The binder covers a patch on a bacterial carrier domain-containing protein where a helix presents leucine and isoleucine side chains beside a run of glutamates and aspartates, which continues through the adjoining loop. The binder is a 93-residue miniprotein that meets this surface with its first and third helices.

Target sequence: MQDEKQDLELFDKLVGHIGEFVERDVSHLTPRSHLNNSIEGMSSLKMIELLLYLEDCFGVDFEESAMDKLETMQDLEDYIRQTQDAARQQA

Starting binder sequence: SFEEEMREFRYALGTLKEKMYLLAERWARVRGKAEDPGIARRIERIIGRFRELAGILDEMARDPRLYNHDRALEEIFEMISLKRRVIKLLNQI

The two are predicted to dock like this:
């Protein structure tokens, strides 16, 4: 129950932060949305900027290879969750 | 467009530089607690390498005629890797 509640909140927060970053409505994003082509104007450099922005939003740090590993919104959410879980275990 | 790419490049570079600046401040506060001098030396070497790369990319940011997309991305990825390595080392302290 706690994990399920966190999952729902995390995806909504993620979409909210992306919307703030791109300054556009992105409520169409679903877990199956592809990062490469579901958000207008997302170049490779813009995606790097987004990931660096999300680090601050969630208190995580992305790997240099994250862009190659992350295909969908679900992949991004899962990556953030795993990174947050690892950080809590080490704290 | 090229102008949009240059703006994106400058923003990513600036963000990385700020993130490393904060990590260097964290290091300065805790370096006296580093029991393993090998960790301290590695942290300082990695920060130094990051700053060297940032200087190279600063030249591209100031003079777009020097800008090369593939090289800029390669060095940005290396700077991200260096940032992550500093974080891991700081967490061992």
């Amino acid at each position: 129950m706690q994990d399920e509640k966190q999952d729902l909140e995390l995806f909504d927060k993620l979409v909210g932060h992306i919307g703030e970053f791109v300054e556009r409505d992105v409520s169409h994003l679903t877990p199956r949305s592809h990062l490469n082509n579901s958000i207008e104007g997302m170049s490779s450099l813009k995606m790097i900027e987004l990931l660096l922005y999300l680090e601050d939003c969630f208190g995580v740090d992305f790997e240099e290879s994250a862009m190659d590993k992350l295909e969908t919104m679900q992949d991004l959410e899962d990556y953030i969750r795993q990174t947050q879980d690892a950080a809590r275990q080490q704290a | 467009s090229f102008e949009e790419e240059m703006r994106e490049f400058r923003y990513a570079l600036g963000t990385l530089k700020e993130k490393m600046y904060l990590l260097a401040e964290r290091w300065a506060r805790v370096r006296g607690k580093a029991e393993d001098p090998g960790i301290a030396r590695r942290i300082e070497r990695i920060i130094g390498r990051f700053r060297e790369l940032a200087g190279i990319l600063d030249e591209m940011a100031r003079d777009p005629r020097l800008y090369n997309h593939d090289r800029a991305l390669e060095e940005i990825f290396e700077m991200i890797s260096l940032k992550r390595r500093v974080i891991k080392l700081l967490n061992q302290i």

On the target, the nonpolar part of the site consists of Leu45, Ile48, Leu52 and Met67, while the acidic residues are Glu49, Glu55, Asp56, Asp61, Glu63 and Glu64. All structures and binding effects described here are computed, and none is measured. Each mutant is made from the current lead and compared with it, beginning with the starting binder.

## Mutant 1: Phe9Trp

What does the larger ring of Phe9Trp do in the binder's first helix?

Result: The substitution is predicted to diminish binding. Phe9 only grazes target Leu45, and tryptophan packs against it, but binder Glu5 loses its own contact with that leucine. One contact may simply come at the expense of another. Phe9 stays.

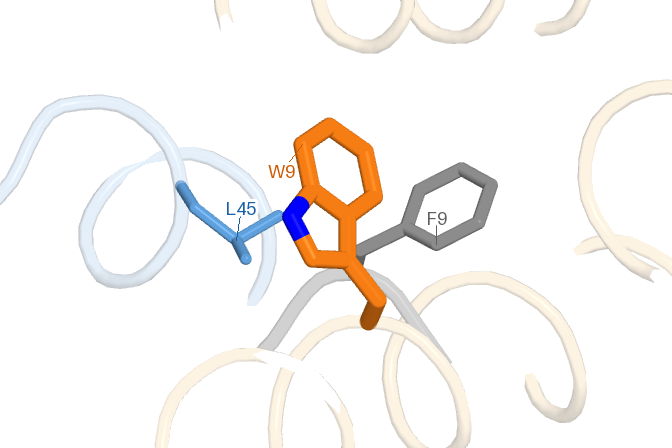
Phe9Trp beside target Leu45, with the old side chain in gray, the new one in orange and the target residue in blue. In every panel, a dashed line is a polar contact in that particular model; a bond that most other predictions lack is treated as absent in the text.

## Mutant 2: Lys19Arg

How does Lys19Arg, which keeps a positive charge in helix 1, fare?

Result: It is far inferior by the score. Lys19 forms salt bridges with target Glu55 and Asp56, lies against target Leu52 and hydrogen-bonds to that leucine's backbone. With arginine, no reliable binding arrangement emerges. Charge alone seems insufficient, perhaps because the broad guanidinium group cannot fit where lysine's compact tip does.

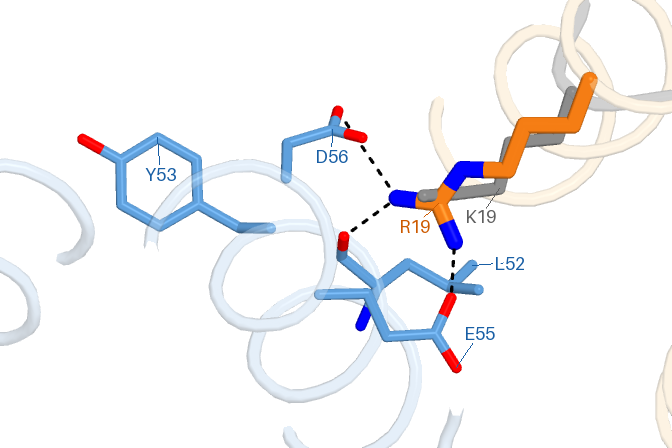
Lys19Arg with target Leu52, Tyr53, Glu55 and Asp56.

## Mutant 3: Ile76Tyr

What happens when Ile76Tyr puts an aromatic ring in helix 3?

Result: The change is predicted to be severely damaging. Ile76 rests against target Ile48, whereas the tyrosine mutant cannot be placed on the target with confidence. A long ring with a polar tip plausibly crowds this nonpolar contact.

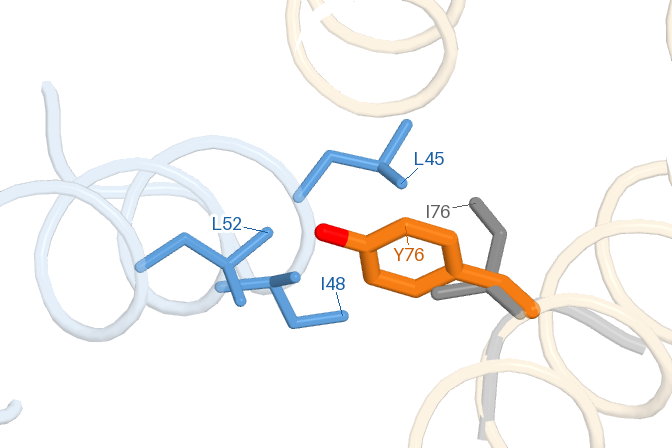
Ile76Tyr, with the mutant laid onto the earlier design's pose, near target Leu45, Ile48 and Leu52.

## Mutant 4: Tyr11Arg

What follows from trading a ring for a positive charge in helix 1, with Tyr11Arg?

Result: This substitution is predicted to boost binding, and the mutant becomes the current lead. Tyr11 packs against target Glu49. Arginine keeps that packing and adds a salt bridge to the same glutamate, which apparently outweighs the cost of sitting near the positive charge of target Lys46.

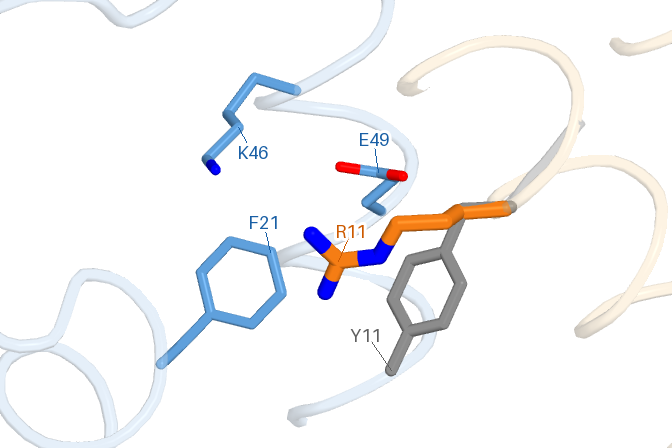
Tyr11Arg with target Phe21, Lys46 and Glu49.

## Mutant 5: Leu73Ala

How does helix 3 respond to the shorter side chain of Leu73Ala?

Result: Predicted binding is sharply diminished. Leu73 makes a nonpolar contact with target Leu45, and the alanine mutant yields no trustworthy model of the complex. A methyl group is probably too short to reach across.

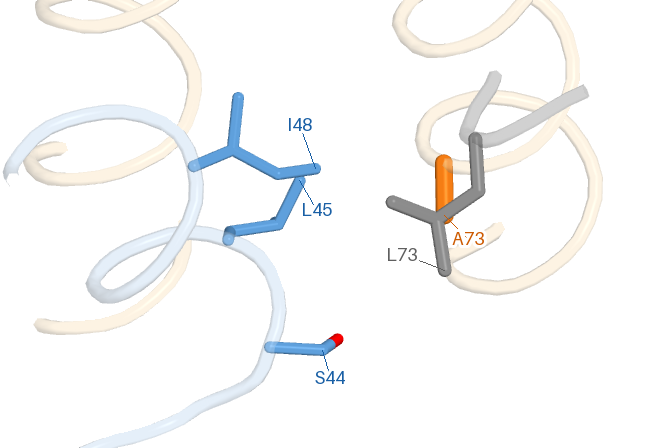
Leu73Ala with target Ser44, Leu45 and Ile48.

## Mutant 6: Leu73Gly

What if Leu73Gly removes that side chain altogether?

Result: This mutant is also far inferior by the score, and its position on the target is uncertain. Glycine offers nothing to replace leucine against target Leu45, and its flexibility may also loosen the binder's helix.

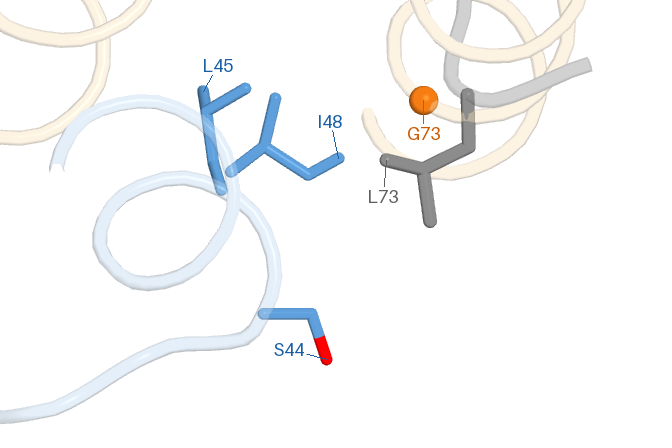
Leu73Gly near target Ser44, Leu45 and Ile48.

## Mutant 7: Lys19Ile

What is the effect of making binder position 19 nonpolar with Lys19Ile?

Result: It is predicted to be highly damaging, and no dependable complex is modelled. Isoleucine cannot supply lysine's salt bridges to target Glu55 and Asp56 or its hydrogen bond to the target backbone. Taken with the arginine mutant, this suggests that both charge and shape matter here.

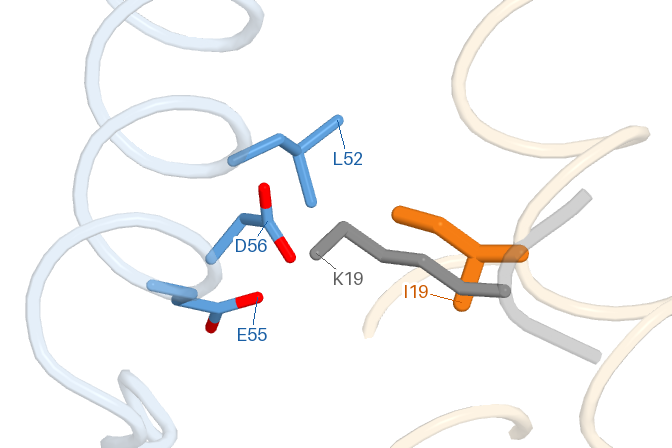
Lys19Ile with target Leu52, Glu55 and Asp56.

## Mutant 8: Lys83Arg

How does Lys83Arg, an exchange of basic residues in helix 3, compare with the current lead?

Result: By the score, it is greatly inferior. Lys83 forms a salt bridge with target Glu55, and arginine keeps it while adding one to target Asp61. The contacts do not explain the drop.

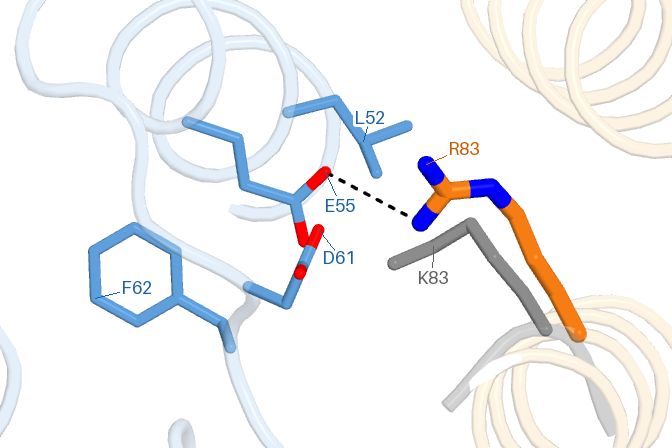
Lys83Arg with target Leu52, Glu55, Asp61 and Phe62.

## Mutant 9: Leu73Asn

What does Leu73Asn, a polar replacement of similar size, do?

Result: It is predicted to diminish binding greatly, and the binder has no well-defined placement. An amide is likely a poor partner for target Leu45. Alanine, glycine and asparagine together point to a need for nonpolar bulk at binder position 73.

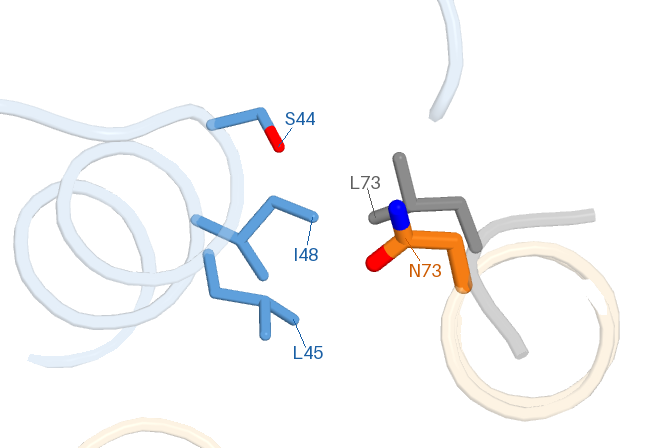
Leu73Asn beside target Ser44, Leu45 and Ile48.

## Mutant 10: Ile76Leu

Does moving a side-chain branch, as Ile76Leu does, make a difference?

Result: The substitution is predicted to be tolerated, with essentially no change. Leucine packs against target Ile48 as isoleucine does, and binder Leu73 gains a contact with target Ser44. Unlike tyrosine, an aliphatic residue of the same size appears to fit. The current lead keeps Ile76.

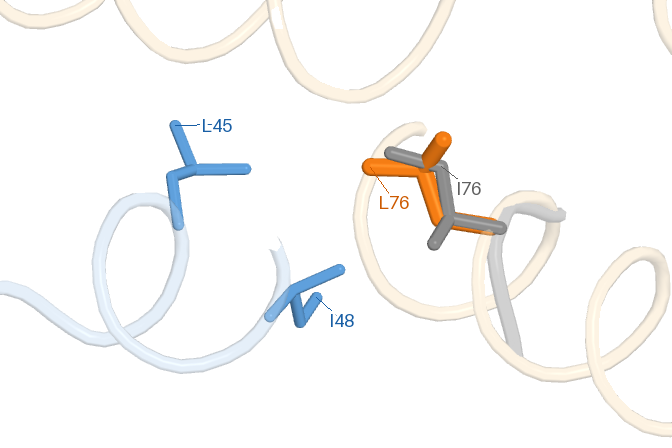
Ile76Leu with target Leu45 and Ile48.

## Mutant 11: Tyr67Arg

What comes of placing a positive charge in a binder loop with Tyr67Arg?

Result: The mutant is far inferior by the score. Tyr67 just brushes target Leu45, and arginine makes no lasting contact with the target. Elsewhere, binder Arg84 gains a salt bridge to target Glu63, while binder Glu5 loses its packing against target Leu45. These shifts hardly account for so large an effect; the tyrosine might help support the binder's own structure.

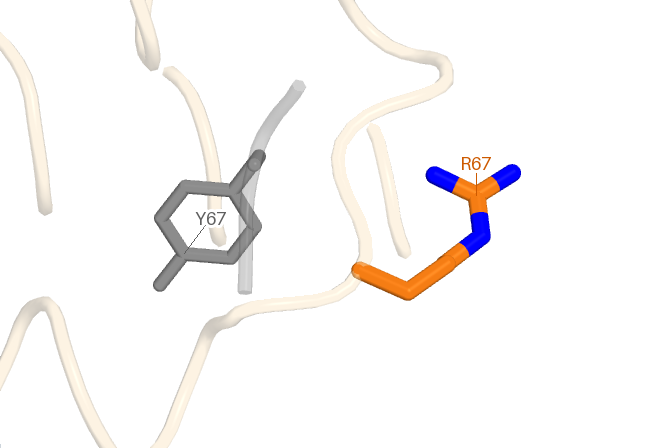
Tyr67Arg, with the old binder laid onto the new pose and no target residue close enough to be drawn.

## Mutant 12: Ile80Val

How much does trimming one carbon from a helix 3 side chain matter in Ile80Val?

Result: The trim is predicted to be very damaging. Ile80 packs against target Glu64, whereas valine only skims target Ile48 and Leu52. Binder Glu5 also loses its contact with target Leu45. Binder Leu73 and Arg84 gain contacts with target Ser44 and Glu63, respectively, and binder Arg11 is no longer close to target Lys46, but none of this seems to make up for the lost packing.

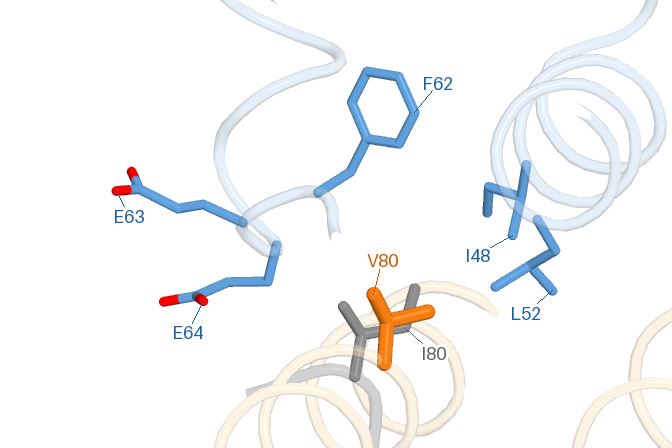
Ile80Val with target Ile48, Leu52, Phe62, Glu63 and Glu64.

## Mutant 13: Ala12Val

What happens when Ala12Val adds bulk to helix 1?

Result: The substitution is predicted to be advantageous and joins Arg11 in the current lead. Ala12 scarcely reaches target Ile48, Glu49 and Leu52, while valine packs against target Leu45, Ile48 and Glu49. It probably fills space that alanine leaves open over the target helix. Binder Arg84 also gains a salt bridge to target Glu63.

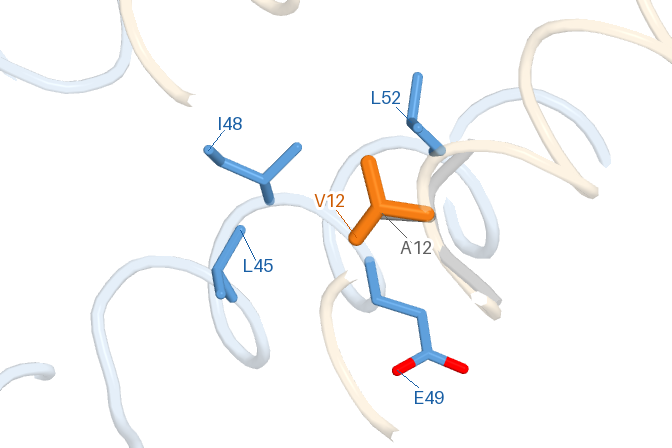
Ala12Val with target Leu45, Ile48, Glu49 and Leu52.

## Mutant 14: Glu5Arg

Does reversing a charge early in helix 1, with Glu5Arg, change anything?

Result: The mutant is about level with the current lead by the score. Glu5 lies against target Leu45, which arginine touches only lightly. Binder His69 picks up packing with that leucine, and binder Arg84 loses its salt bridge to target Glu63. The sign of the charge at binder position 5 appears to matter little, and Glu5 stays.

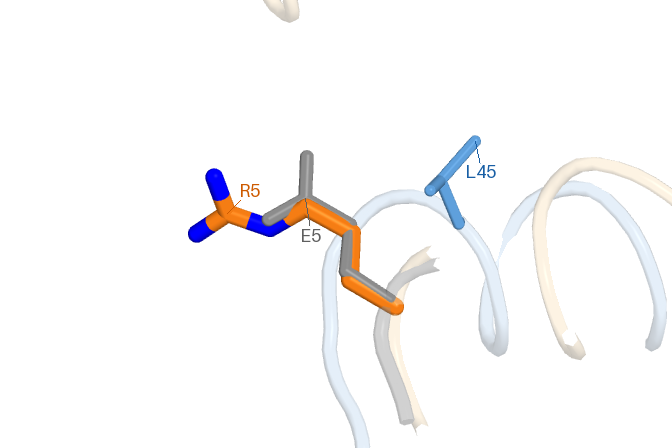
Glu5Arg beside target Leu45.

## Mutant 15: Leu73Met

How does the flexible, nonpolar side chain of Leu73Met fare?

Result: It is predicted to be tolerated, with no clear gain or loss. Methionine preserves the contact with target Leu45 and also reaches target Ile48. This supports the inference that the position needs a sizeable hydrophobic residue. Leu73 is retained.

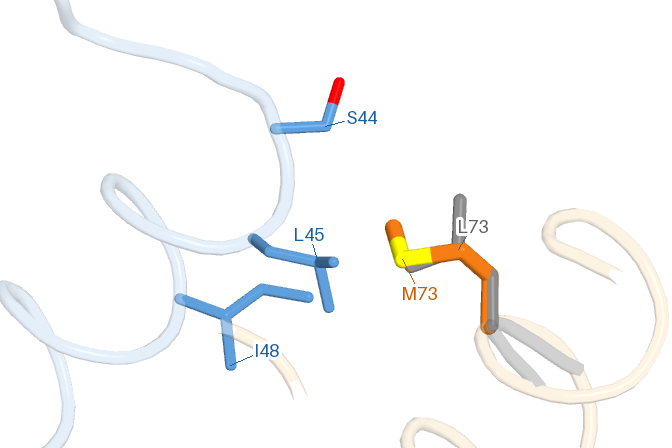
Leu73Met with target Ser44, Leu45 and Ile48.

## Mutant 16: Arg11Phe

What does Arg11Phe do by returning a ring to binder position 11?

Result: It is predicted to diminish binding. Phenylalanine still packs against target Glu49 and removes the like-charge pairing with target Lys46, but the salt bridge to Glu49 is gone. Binder Val12 also loses contact with target Leu45. Both aromatic residues tried here trail arginine, which suggests that the salt bridge is the useful feature.

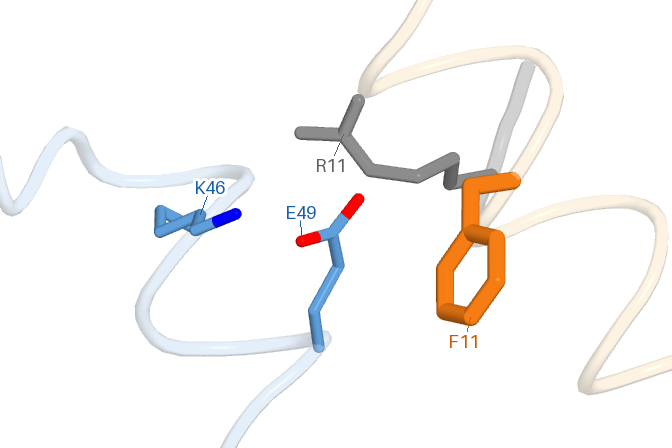
Arg11Phe with target Lys46 and Glu49.

## Mutant 17: Phe77Asn

What follows when Phe77Asn replaces a helix 3 ring with a small amide?

Result: The mutant is inferior by the score. Phe77 packs against target Ile48 and Met67, while asparagine makes only glancing contact with target Glu64. Binder Val12 loses its packing with target Leu45, and binder Arg84 its salt bridge to target Asp61. The ring likely covers nonpolar surface that asparagine cannot.

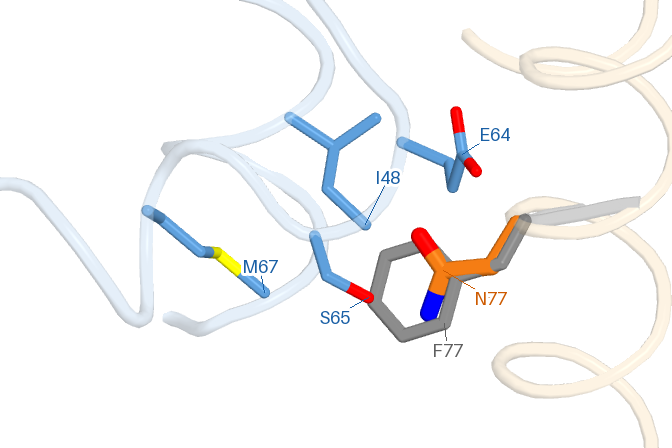
Phe77Asn with target Ile48, Glu64, Ser65 and Met67.

## Mutant 18: Arg84Ser

What is the effect of Arg84Ser, which puts a small polar residue in helix 3 opposite the target's acidic loop?

Result: It is superior by the score and becomes the current lead. Arg84 has packing contacts and salt bridges with target Asp61 and Glu63, whereas serine hydrogen-bonds to Asp61. Binder Lys83 now forms a salt bridge with target Asp61, and binder Lys88 with target Glu63. The smaller residue may give these lysines room to take over the charge pairing.

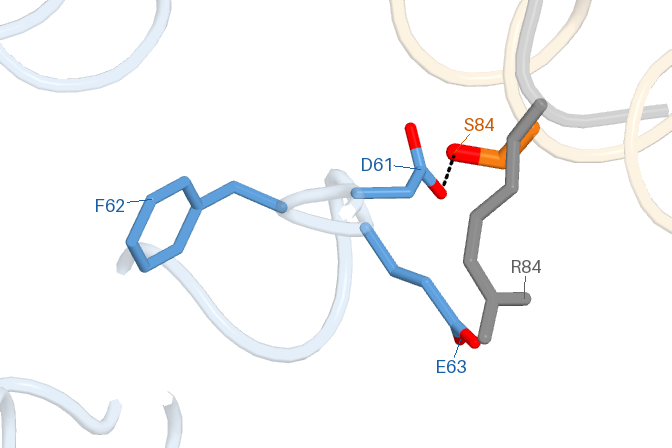
Arg84Ser with target Asp61, Phe62 and Glu63.

## Mutant 19: Lys83Arg

How does Lys83Arg fare with serine as its neighbor?

Result: It is predicted to be damaging, so Lys83 stays. Either residue forms salt bridges with target Glu55 and Asp61. With arginine, binder Leu73 gains contact with target Ser44, but binder Ser84 loses its hydrogen bond to target Asp61 and binder Val12 its packing with target Leu45. Arginine trails lysine in both settings, perhaps because its bulkier tip alters how the binder sits.

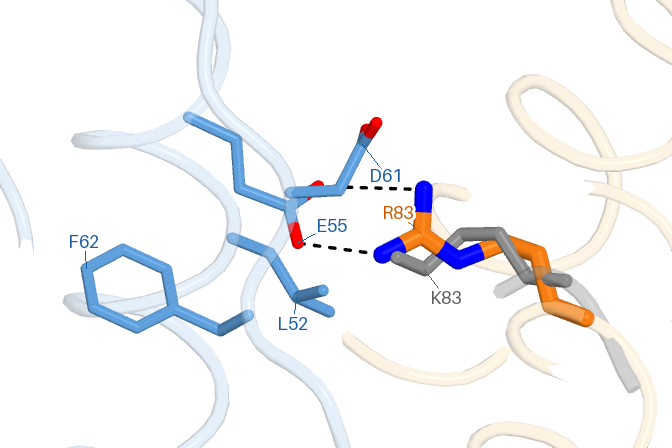
Lys83Arg near target Leu52, Glu55, Asp61 and Phe62.

## What the target wants from a binder

The best design in the series carries Tyr11Arg, Ala12Val and Arg84Ser. It is far superior to the starting binder by the score, and its interface is predicted with confidence.

Final binder sequence: SFEEEMREFRRVLGTLKEKMYLLAERWARVRGKAEDPGIARRIERIIGRFRELAGILDEMARDPRLYNHDRALEEIFEMISLKSRVIKLLNQI

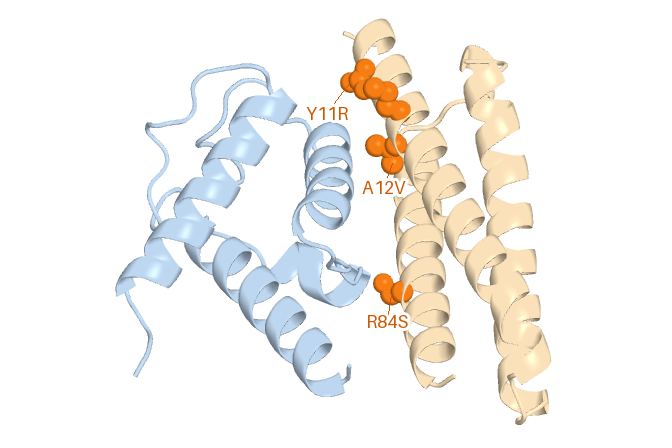
The whole final complex, with the target in pale blue, the binder in pale orange and the side chains that differ from the start as orange spheres.

The predictions favor well-fitted hydrophobic side chains in the middle of the interface. On the binder, these are valine at 12 against target Leu45 and Ile48, leucine or methionine at 73 against target Leu45, and isoleucine or leucine at 76 against target Ile48. Binder Phe77 and Ile80 extend the packing across target Ile48, Glu64 and Met67. Binder Thr15 and Leu16 cover target Leu52, though no mutant tests them.

Around this center, the predictions favor particular basic residues opposite the target's acids: binder Arg11 for target Glu49, binder Lys19 for target Glu55 and Asp56, and binder Lys83 for target Glu55 and Asp61. Serine is preferred to arginine at binder position 84, with binder Lys88 pairing with target Glu63.

The binder changes they disfavor are small or polar residues at 73, asparagine at 77, valine at 80, added aromatic bulk at 9 or 76, aromatic rings at 11, isoleucine at 19, and arginine at 19, 67 or 83. Even a conservative substitution can carry a large predicted cost on this surface, so side-chain length and shape deserve as much attention as charge.